Engineer: The target is a DUF427 domain-containing protein from an unclassified Acinetobacter: MYSKDYFIKTDERNTPVTIIRDGGIWGAACIHRVYINNKKVFALKPNERATVYLSPQEYEIKVDLAASSFCPYSQVEEMINLEPNSQHTYRIASTLSVNEALQLIKVN
The starting binder is a nanobody: QVQLQESGGGLVQPGGSLRLSCAASGSISSLLQMGWYRQPPGKQREWVATITRGGKILYADSVKGRFAISRDNAKNTVYLQMNDLKPEDTAVYYCNAVSPSGVSWGQGTQVTVSS

Backbone model:
Amino acid sequence: MYSKDYFIKTDERNTPVTIIRDGGIWGAACIHRVYINNKKVFALKPNERATVYLSPQEYEIKVDLAASSFCPYSQVEEMINLEPNSQHTYRIASTLSVNEALQLIKVN
Amino acid sequence: QVQLQESGGGLVQPGGSLRLSCAASGSISSLLQMGWYRQPPGKQREWVATITRGGKILYADSVKGRFAISRDNAKNTVYLQMNDLKPEDTAVYYCNAVSPSGVSWGQGTQVTVSS
Repeated sequence: MYSKDYFIKTDERNTPVTIIRDGGIWGAACIHRVYINNKKVFALKPNERATVYLSPQEYEIKVDLAASSFCPYSQVEEMINLEPNSQHTYRIASTLSVNEALQLIKVN
Repeated sequence: QVQLQESGGGLVQPGGSLRLSCAASGSISSLLQMGWYRQPPGKQREWVATITRGGKILYADSVKGRFAISRDNAKNTVYLQMNDLKPEDTAVYYCNAVSPSGVSWGQGTQVTVSS
């Protein structure tokens, strides 16, 4: 993955953002790729999570599905604003909306 | 259960246009998205376009600006307008639908772009 530095907390990048993939309707063959400001940072299998450390500012978080014969393509994005001394947790959900197969939902 | 029926394929010259249709029936009230995929001769199936129930539309880079996906909710039908067709667009085109219970695929319709 291209942005390994995000996993290390620093004085400048000290705001934790946790992304959790639920089990959902998407199986293990549908890897969820997570992007920060349009750069791939990590991928999640079902029930996995990852925490990155970012500077307090605005970011676009995008999640899409790895294309395969078993994974119809979808994506979702969210603009997030990180305040100093905050923590943020998002869940990637697949059946909580009647309108979308993929959602990014703030937990806290 | 969702049943999907594609139509509109055929033989067309380079630069031409075709409109594909995908009529959905059965347990369609919970559909979350529908999409188009294609399988060129001897190649793996590849994604072309997605439309969600909420109206979000996504395209593969190879077809942006040339193809347009749309939906008629009254007819439960999704369309793929294909313009400026190239020989590389030759493929069997498949429709799919995604619901909380799984994914459904149509039988496919052949598109051939040849002089």
How does it sit?

Analyst: Every structure and binding effect here comes from prediction, with no laboratory measurement behind it. Numbering is sequential along each chain, not an antibody scheme. The binder's Q33, Y37 and T50 hydrogen-bond to the backbone of target Y73, while its W47 and L58 rest against that tyrosine. CDR3 covers target W26 and P72, and CDR1 and CDR2 meet the target loop from V98 to A101.

Engineer: In CDR1, L32 lies against target V98, E100 and A101. The binder's own V98, in CDR3, touches target W26 and P72. What do L32F and V98S do to engagement?

Analyst: They probably weaken it, so the starting design remains the parent sequence. F32 meets target W26, T95, E100 and A101, but S98 only grazes W26 and P72, and binder N96 leaves P72. Serine may be too small and polar to cover those rings, though either mutation could be responsible.

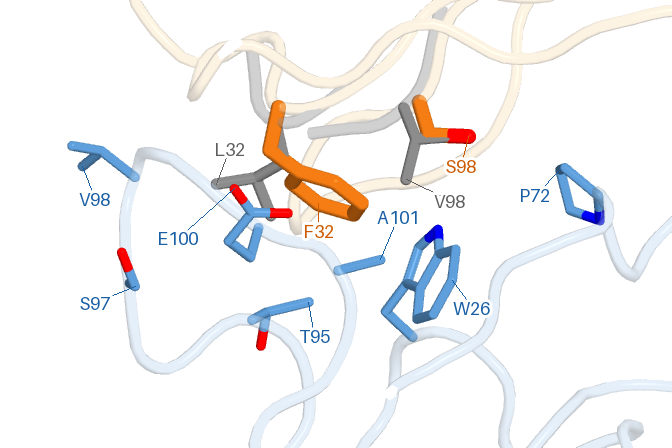
L32F and V98S near target W26, P72 and E100, with old side chains gray, new ones orange and target residues blue. Dashes in these pictures mark polar contacts in a single prediction; a bond that most other predictions lack is treated as absent in the text.

Engineer: In CDR2, T50 and K56 hydrogen-bond to the backbones of target Y73 and Q75, respectively. True or false: T50L with K56I changes binding very little.

Analyst: False; predicted binding deteriorates sharply, and the mutant cannot be placed reliably. Neither new side chain can hydrogen-bond, which plausibly costs both links.

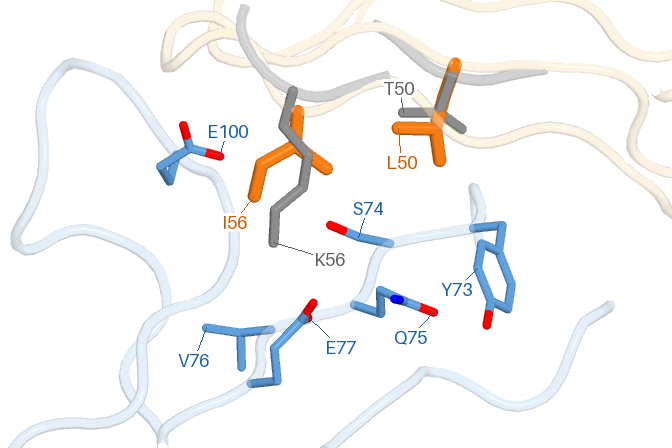
T50L and K56I overlaid on the parent's pose, near target Y73 and Q75.

Engineer: Back to L32, against the target's V98 loop, along with V103 in CDR3, which touches target P72. Could L32R and V103F boost binding?

Analyst: Yes, they are predicted to, and this mutant becomes the parent sequence. R32 keeps the loop contacts and adds hydrogen bonds to the backbones of target S94 and S97. F103 spans target W26, C30 and P72, and binder R45 meets target S69. The new bonds and broader nonpolar coverage may both contribute.

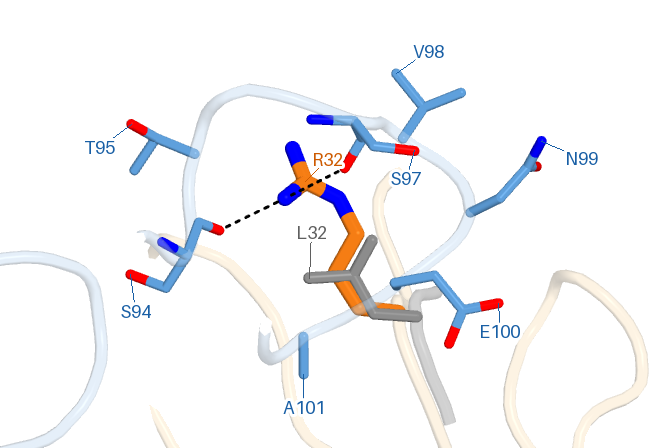
L32R near target S94, S97, V98 and E100.

Engineer: In CDR3, S99 grazes target I25, and F103 covers W26, C30 and P72. Do S99W and F103Y leave binding increased, decreased or unchanged?

Analyst: Decreased, in the prediction. W99 still hardly reaches I25. Y103 keeps W26 and P72 and bonds to the backbone of target F70, but binder R32, Y37 and R45 lose their respective contacts with target S94, P72 and S69. Accommodating the hydroxyl or the bulky tryptophan may shift the binder.

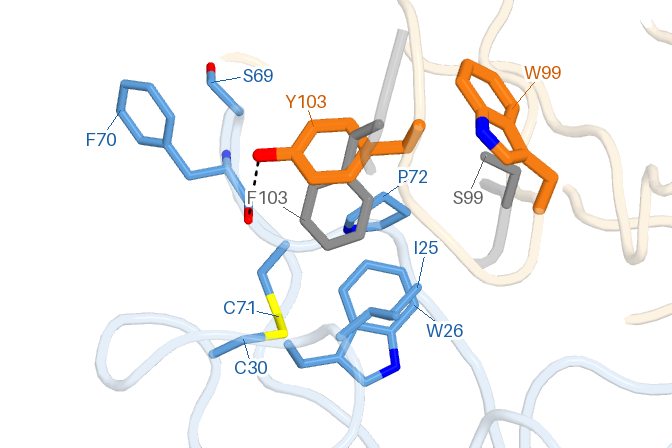
S99W and F103Y near target I25, W26, F70 and P72.

Engineer: L58 in CDR2 lies along target Y73, S74 and Q75, and binder V98 against target W26 and P72. What follows from L58R and V98T?

Analyst: Much weaker predicted engagement, with no dependable arrangement of the complex. Both mutations put polar groups beside target rings, where hydrocarbon may fit better.

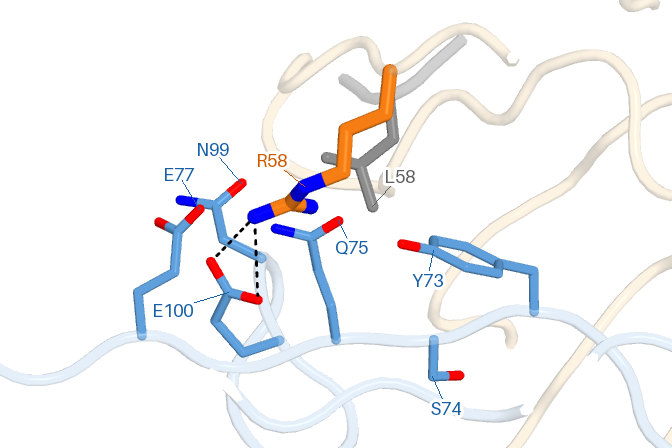
L58R near target Y73, S74 and Q75.

Engineer: Binder R32 bonds to the backbones of target S94 and S97, and G54 in CDR2 shares a backbone hydrogen bond with target N99. Is it true that R32L with G54R makes little difference?

Analyst: No; modelled binding deteriorates. L32 touches target N99, E100 and A101 but cannot make arginine's bonds. R54 leans on N99 and E100, yet both it and binder R53 lose their backbone bonds to N99, and binder R45 leaves target S69. A large residue replacing glycine may distort this turn, though the loss at 32 could matter too.

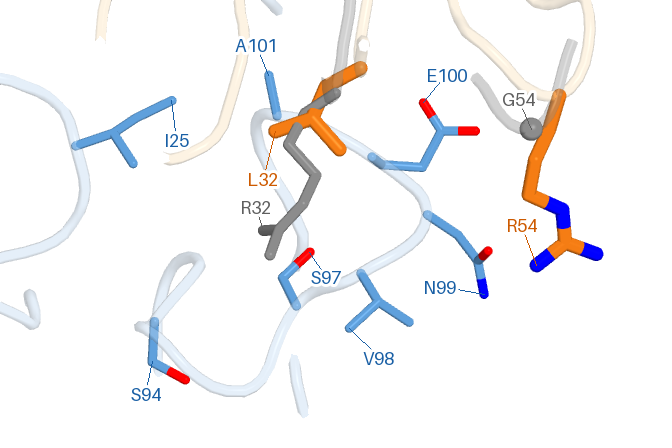
R32L and G54R near target S94, S97, N99 and E100.

Engineer: Q33 in CDR1 bonds to target S74 and the Y73 backbone and touches A101, while binder F103 covers the target's W26 patch. Could Q33N and F103I strengthen binding?

Analyst: No; computed binding falls steeply, and the placement is uncertain. The shorter asparagine may not reach glutamine's partners, and isoleucine lacks phenylalanine's broad face.

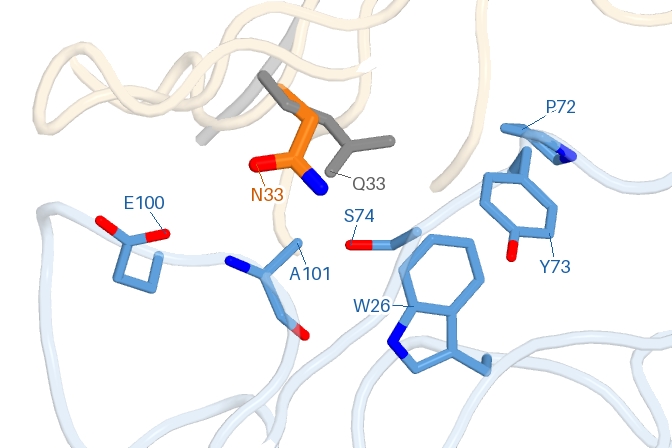
Q33N overlaid on the parent's pose, near target Y73, S74 and A101.

Engineer: Binder G54 pairs with the backbone of target N99, and binder V98 rests on target W26 and P72. How would you classify G54H with V98T?

Analyst: As a large decrease in expected binding, without a trustworthy pose. Histidine may crowd the CDR2 turn, while threonine brings a hydroxyl to a nonpolar patch. Both mutants carrying V98T fare very poorly, but neither isolates it.

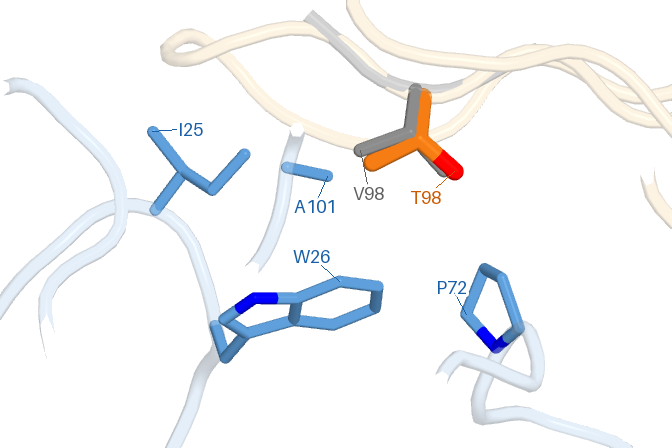
V98T overlaid on the parent's pose, near target W26 and P72.

Engineer: Binder Q33 and K56 hydrogen-bond along target Y73 to Q75. What is the consequence of Q33M and K56M?

Analyst: Engagement is predicted to be far weaker, and the binder finds no settled position. Methionine has roughly the reach of the old residues without their polar tips, suggesting that length alone is insufficient at one or both sites.

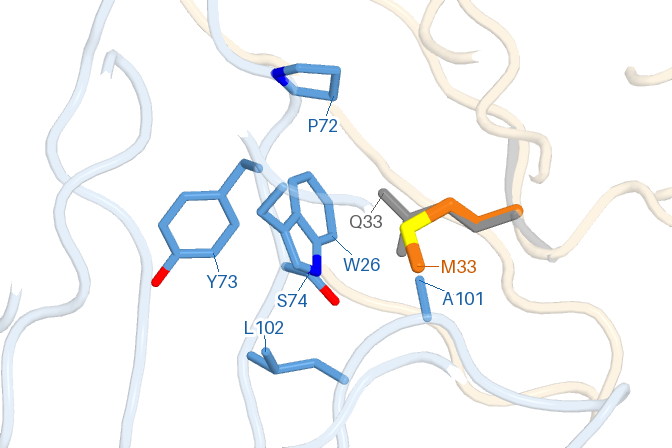
Q33M overlaid on the parent's pose, near target Y73 and S74.

Engineer: T52 in CDR2 touches and hydrogen-bonds to target E100, and binder V98 sits against target W26 and P72. True or false: T52I with V98M leaves binding about the same.

Analyst: False; computed binding deteriorates greatly, and the new contacts cannot be read reliably. Isoleucine has no hydroxyl to offer E100. Methionine is nonpolar, but may be too long for the space valine fills.

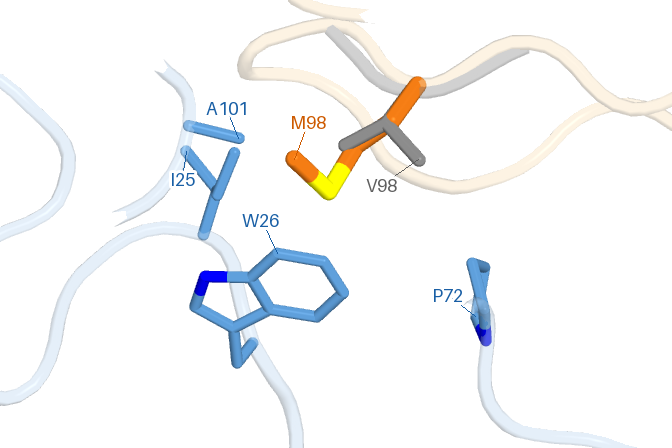
V98M overlaid on the parent's pose, near target I25, W26 and P72.

Engineer: Binder R32 bonds to target S94 and S97, while R53 in CDR2 lies against target N99 and pairs with its backbone. Could R32P and R53N boost binding?

Analyst: Yes, the prediction improves, and this mutant becomes the parent sequence. P32 gives up arginine's bonds but nestles against target T95, V98, E100 and A101. N53 keeps the N99 contacts and adds a hydrogen bond to the backbone of target V98. Binder K56 gains a salt bridge to target E100, and binder P100 and F103 reach target T95 and I25, respectively, although L58 leaves target S74. Compact proline and the added bond may together seat the binder more snugly on this loop.

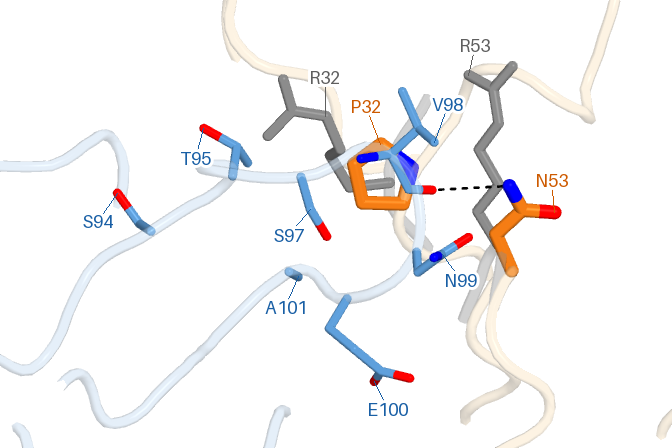
R32P and R53N near target T95, V98, N99 and E100.

Engineer: Binder T50 bonds to the backbone of target Y73, and F103 now covers target I25, W26 and P72. With T50S and F103N, is binding increased, decreased or unchanged?

Analyst: Greatly decreased, as modelled. S50 retains a hydroxyl but loses the bond, scarcely meeting Y73, and N103 keeps only P72. Threonine's methyl may help aim its hydroxyl, and a small amide seems a poor cover for I25 and W26.

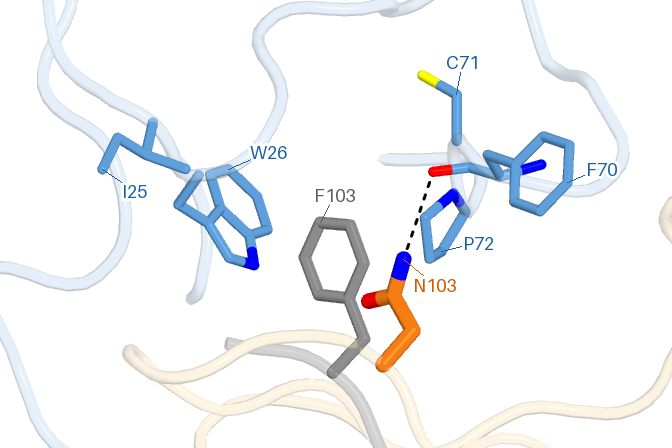
F103N near target I25, W26 and P72.

Engineer: Binder T50 and G54 hold the backbones of target Y73 and N99, respectively. What do you expect from T50N and G54A?

Analyst: Weaker predicted engagement. Both hydrogen bonds survive, and A54 even adds contact with N99, while binder K56 switches its salt bridge from target E100 to E77. That may signal a less favorable seating, but the contacts do not clearly explain the decline.

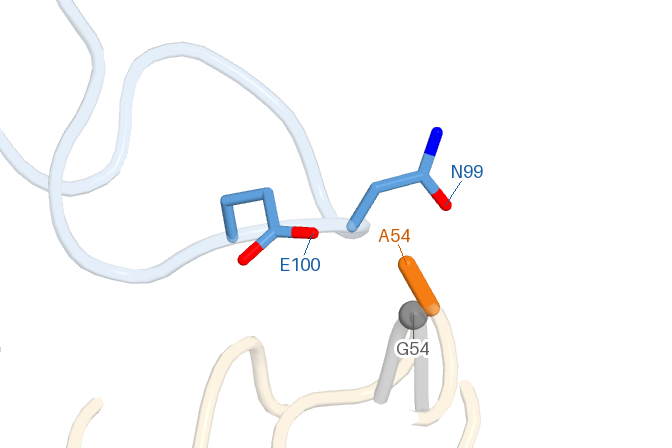
G54A near target N99 and E100.

Engineer: Binder L58 rests on target Y73 and Q75, and F103 on target I25, W26 and P72. Is it true that L58F with F103S hardly changes binding?

Analyst: No; expected binding drops sharply, leaving the complex poorly defined. Serine presumably uncovers the nonpolar patch, and a ring at 58 either fails to compensate or adds crowding of its own.

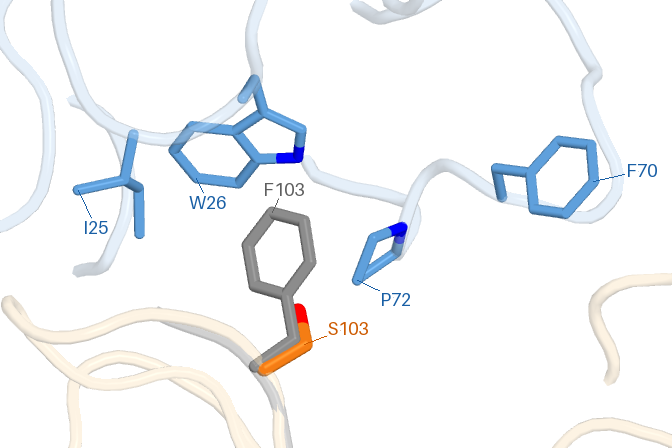
F103S overlaid on the parent's pose, near target I25, W26 and P72.

Engineer: In CDR3, N96 touches target P72, and G102 just brushes target I25. Could N96P and G102N improve binding?

Analyst: No, they are predicted to reduce it severely, and no reliable pose emerges. Proline removes a backbone hydrogen-bond donor, and replacing glycine limits flexibility, so either may reshape CDR3.

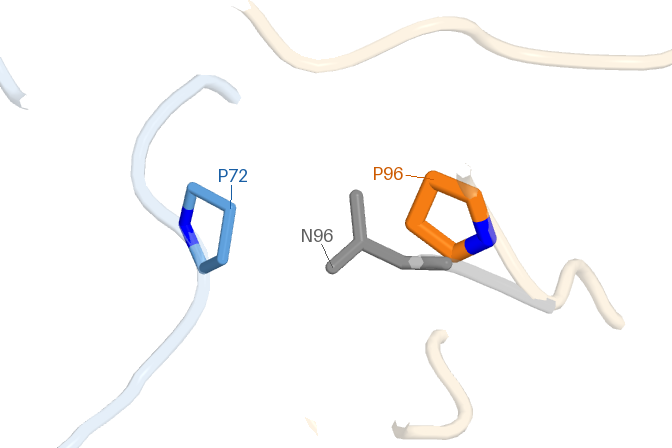
N96P overlaid on the parent's pose, near target P72.

Engineer: Binder P32 meets target T95, V98, E100 and A101, while K56 links the backbone of target Q75 with the charge of E100. How do you classify P32V with K56N?

Analyst: As a large decrease in computed binding. V32 misses T95, and N56 hydrogen-bonds to E100 without the salt bridge or the Q75 bond. Binder T50 also loses its bond to target Y73, while framework W47 and W105 pick up target A67 and S69, respectively. The binder may have tilted, with the new contacts failing to repay the losses.

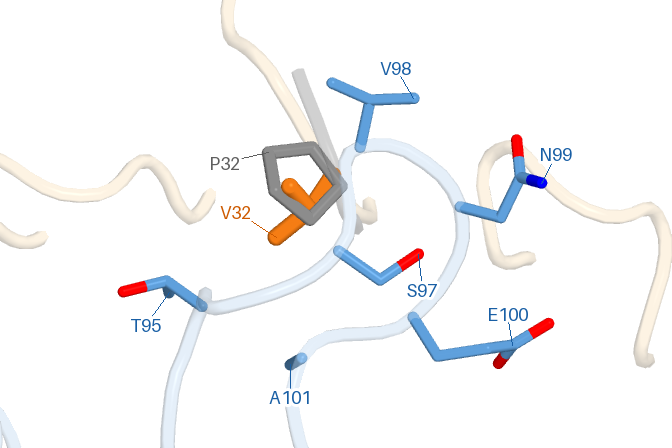
P32V near target T95, V98, E100 and A101.

Engineer: Which design comes out best overall?

Analyst: The one carrying L32P, R53N and V103F, with a confidently modelled interface and far better predicted binding than the start: QVQLQESGGGLVQPGGSLRLSCAASGSISSLPQMGWYRQPPGKQREWVATITNGGKILYADSVKGRFAISRDNAKNTVYLQMNDLKPEDTAVYYCNAVSPSGFSWGQGTQVTVSS

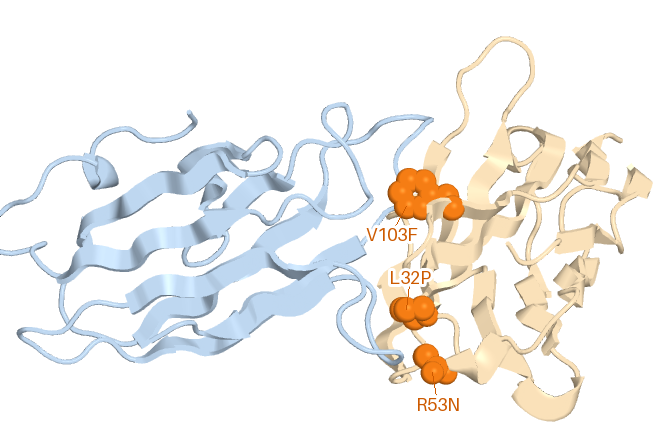
The whole final complex, with the target pale blue, the binder pale orange and the side chains of P32, N53 and F103 as orange spheres.

Engineer: What does this target want from a binder?

Analyst: The mutations come in pairs, so individual preferences are inferences. The predictions favor nonpolar cover over target I25, W26 and P72, with phenylalanine at binder position 103 and compact valine at 98. Along target Y73 to Q75, they favor hydrogen bonds from binder Q33, Y37, T50 and K56, with W47 and L58 against the tyrosine. At the target loop from T95 to A101, they favor binder P32 together with N53, a hydroxyl at 52 and a positive charge at 56 for target E100, and glycine at 54 beside target N99.

They disfavor polar replacements at binder positions 98 and 103, shortening the side chains at 33, 50 and 56 or stripping their polar groups, and mutations likely to bend the CDR2 turn or the CDR3 backbone.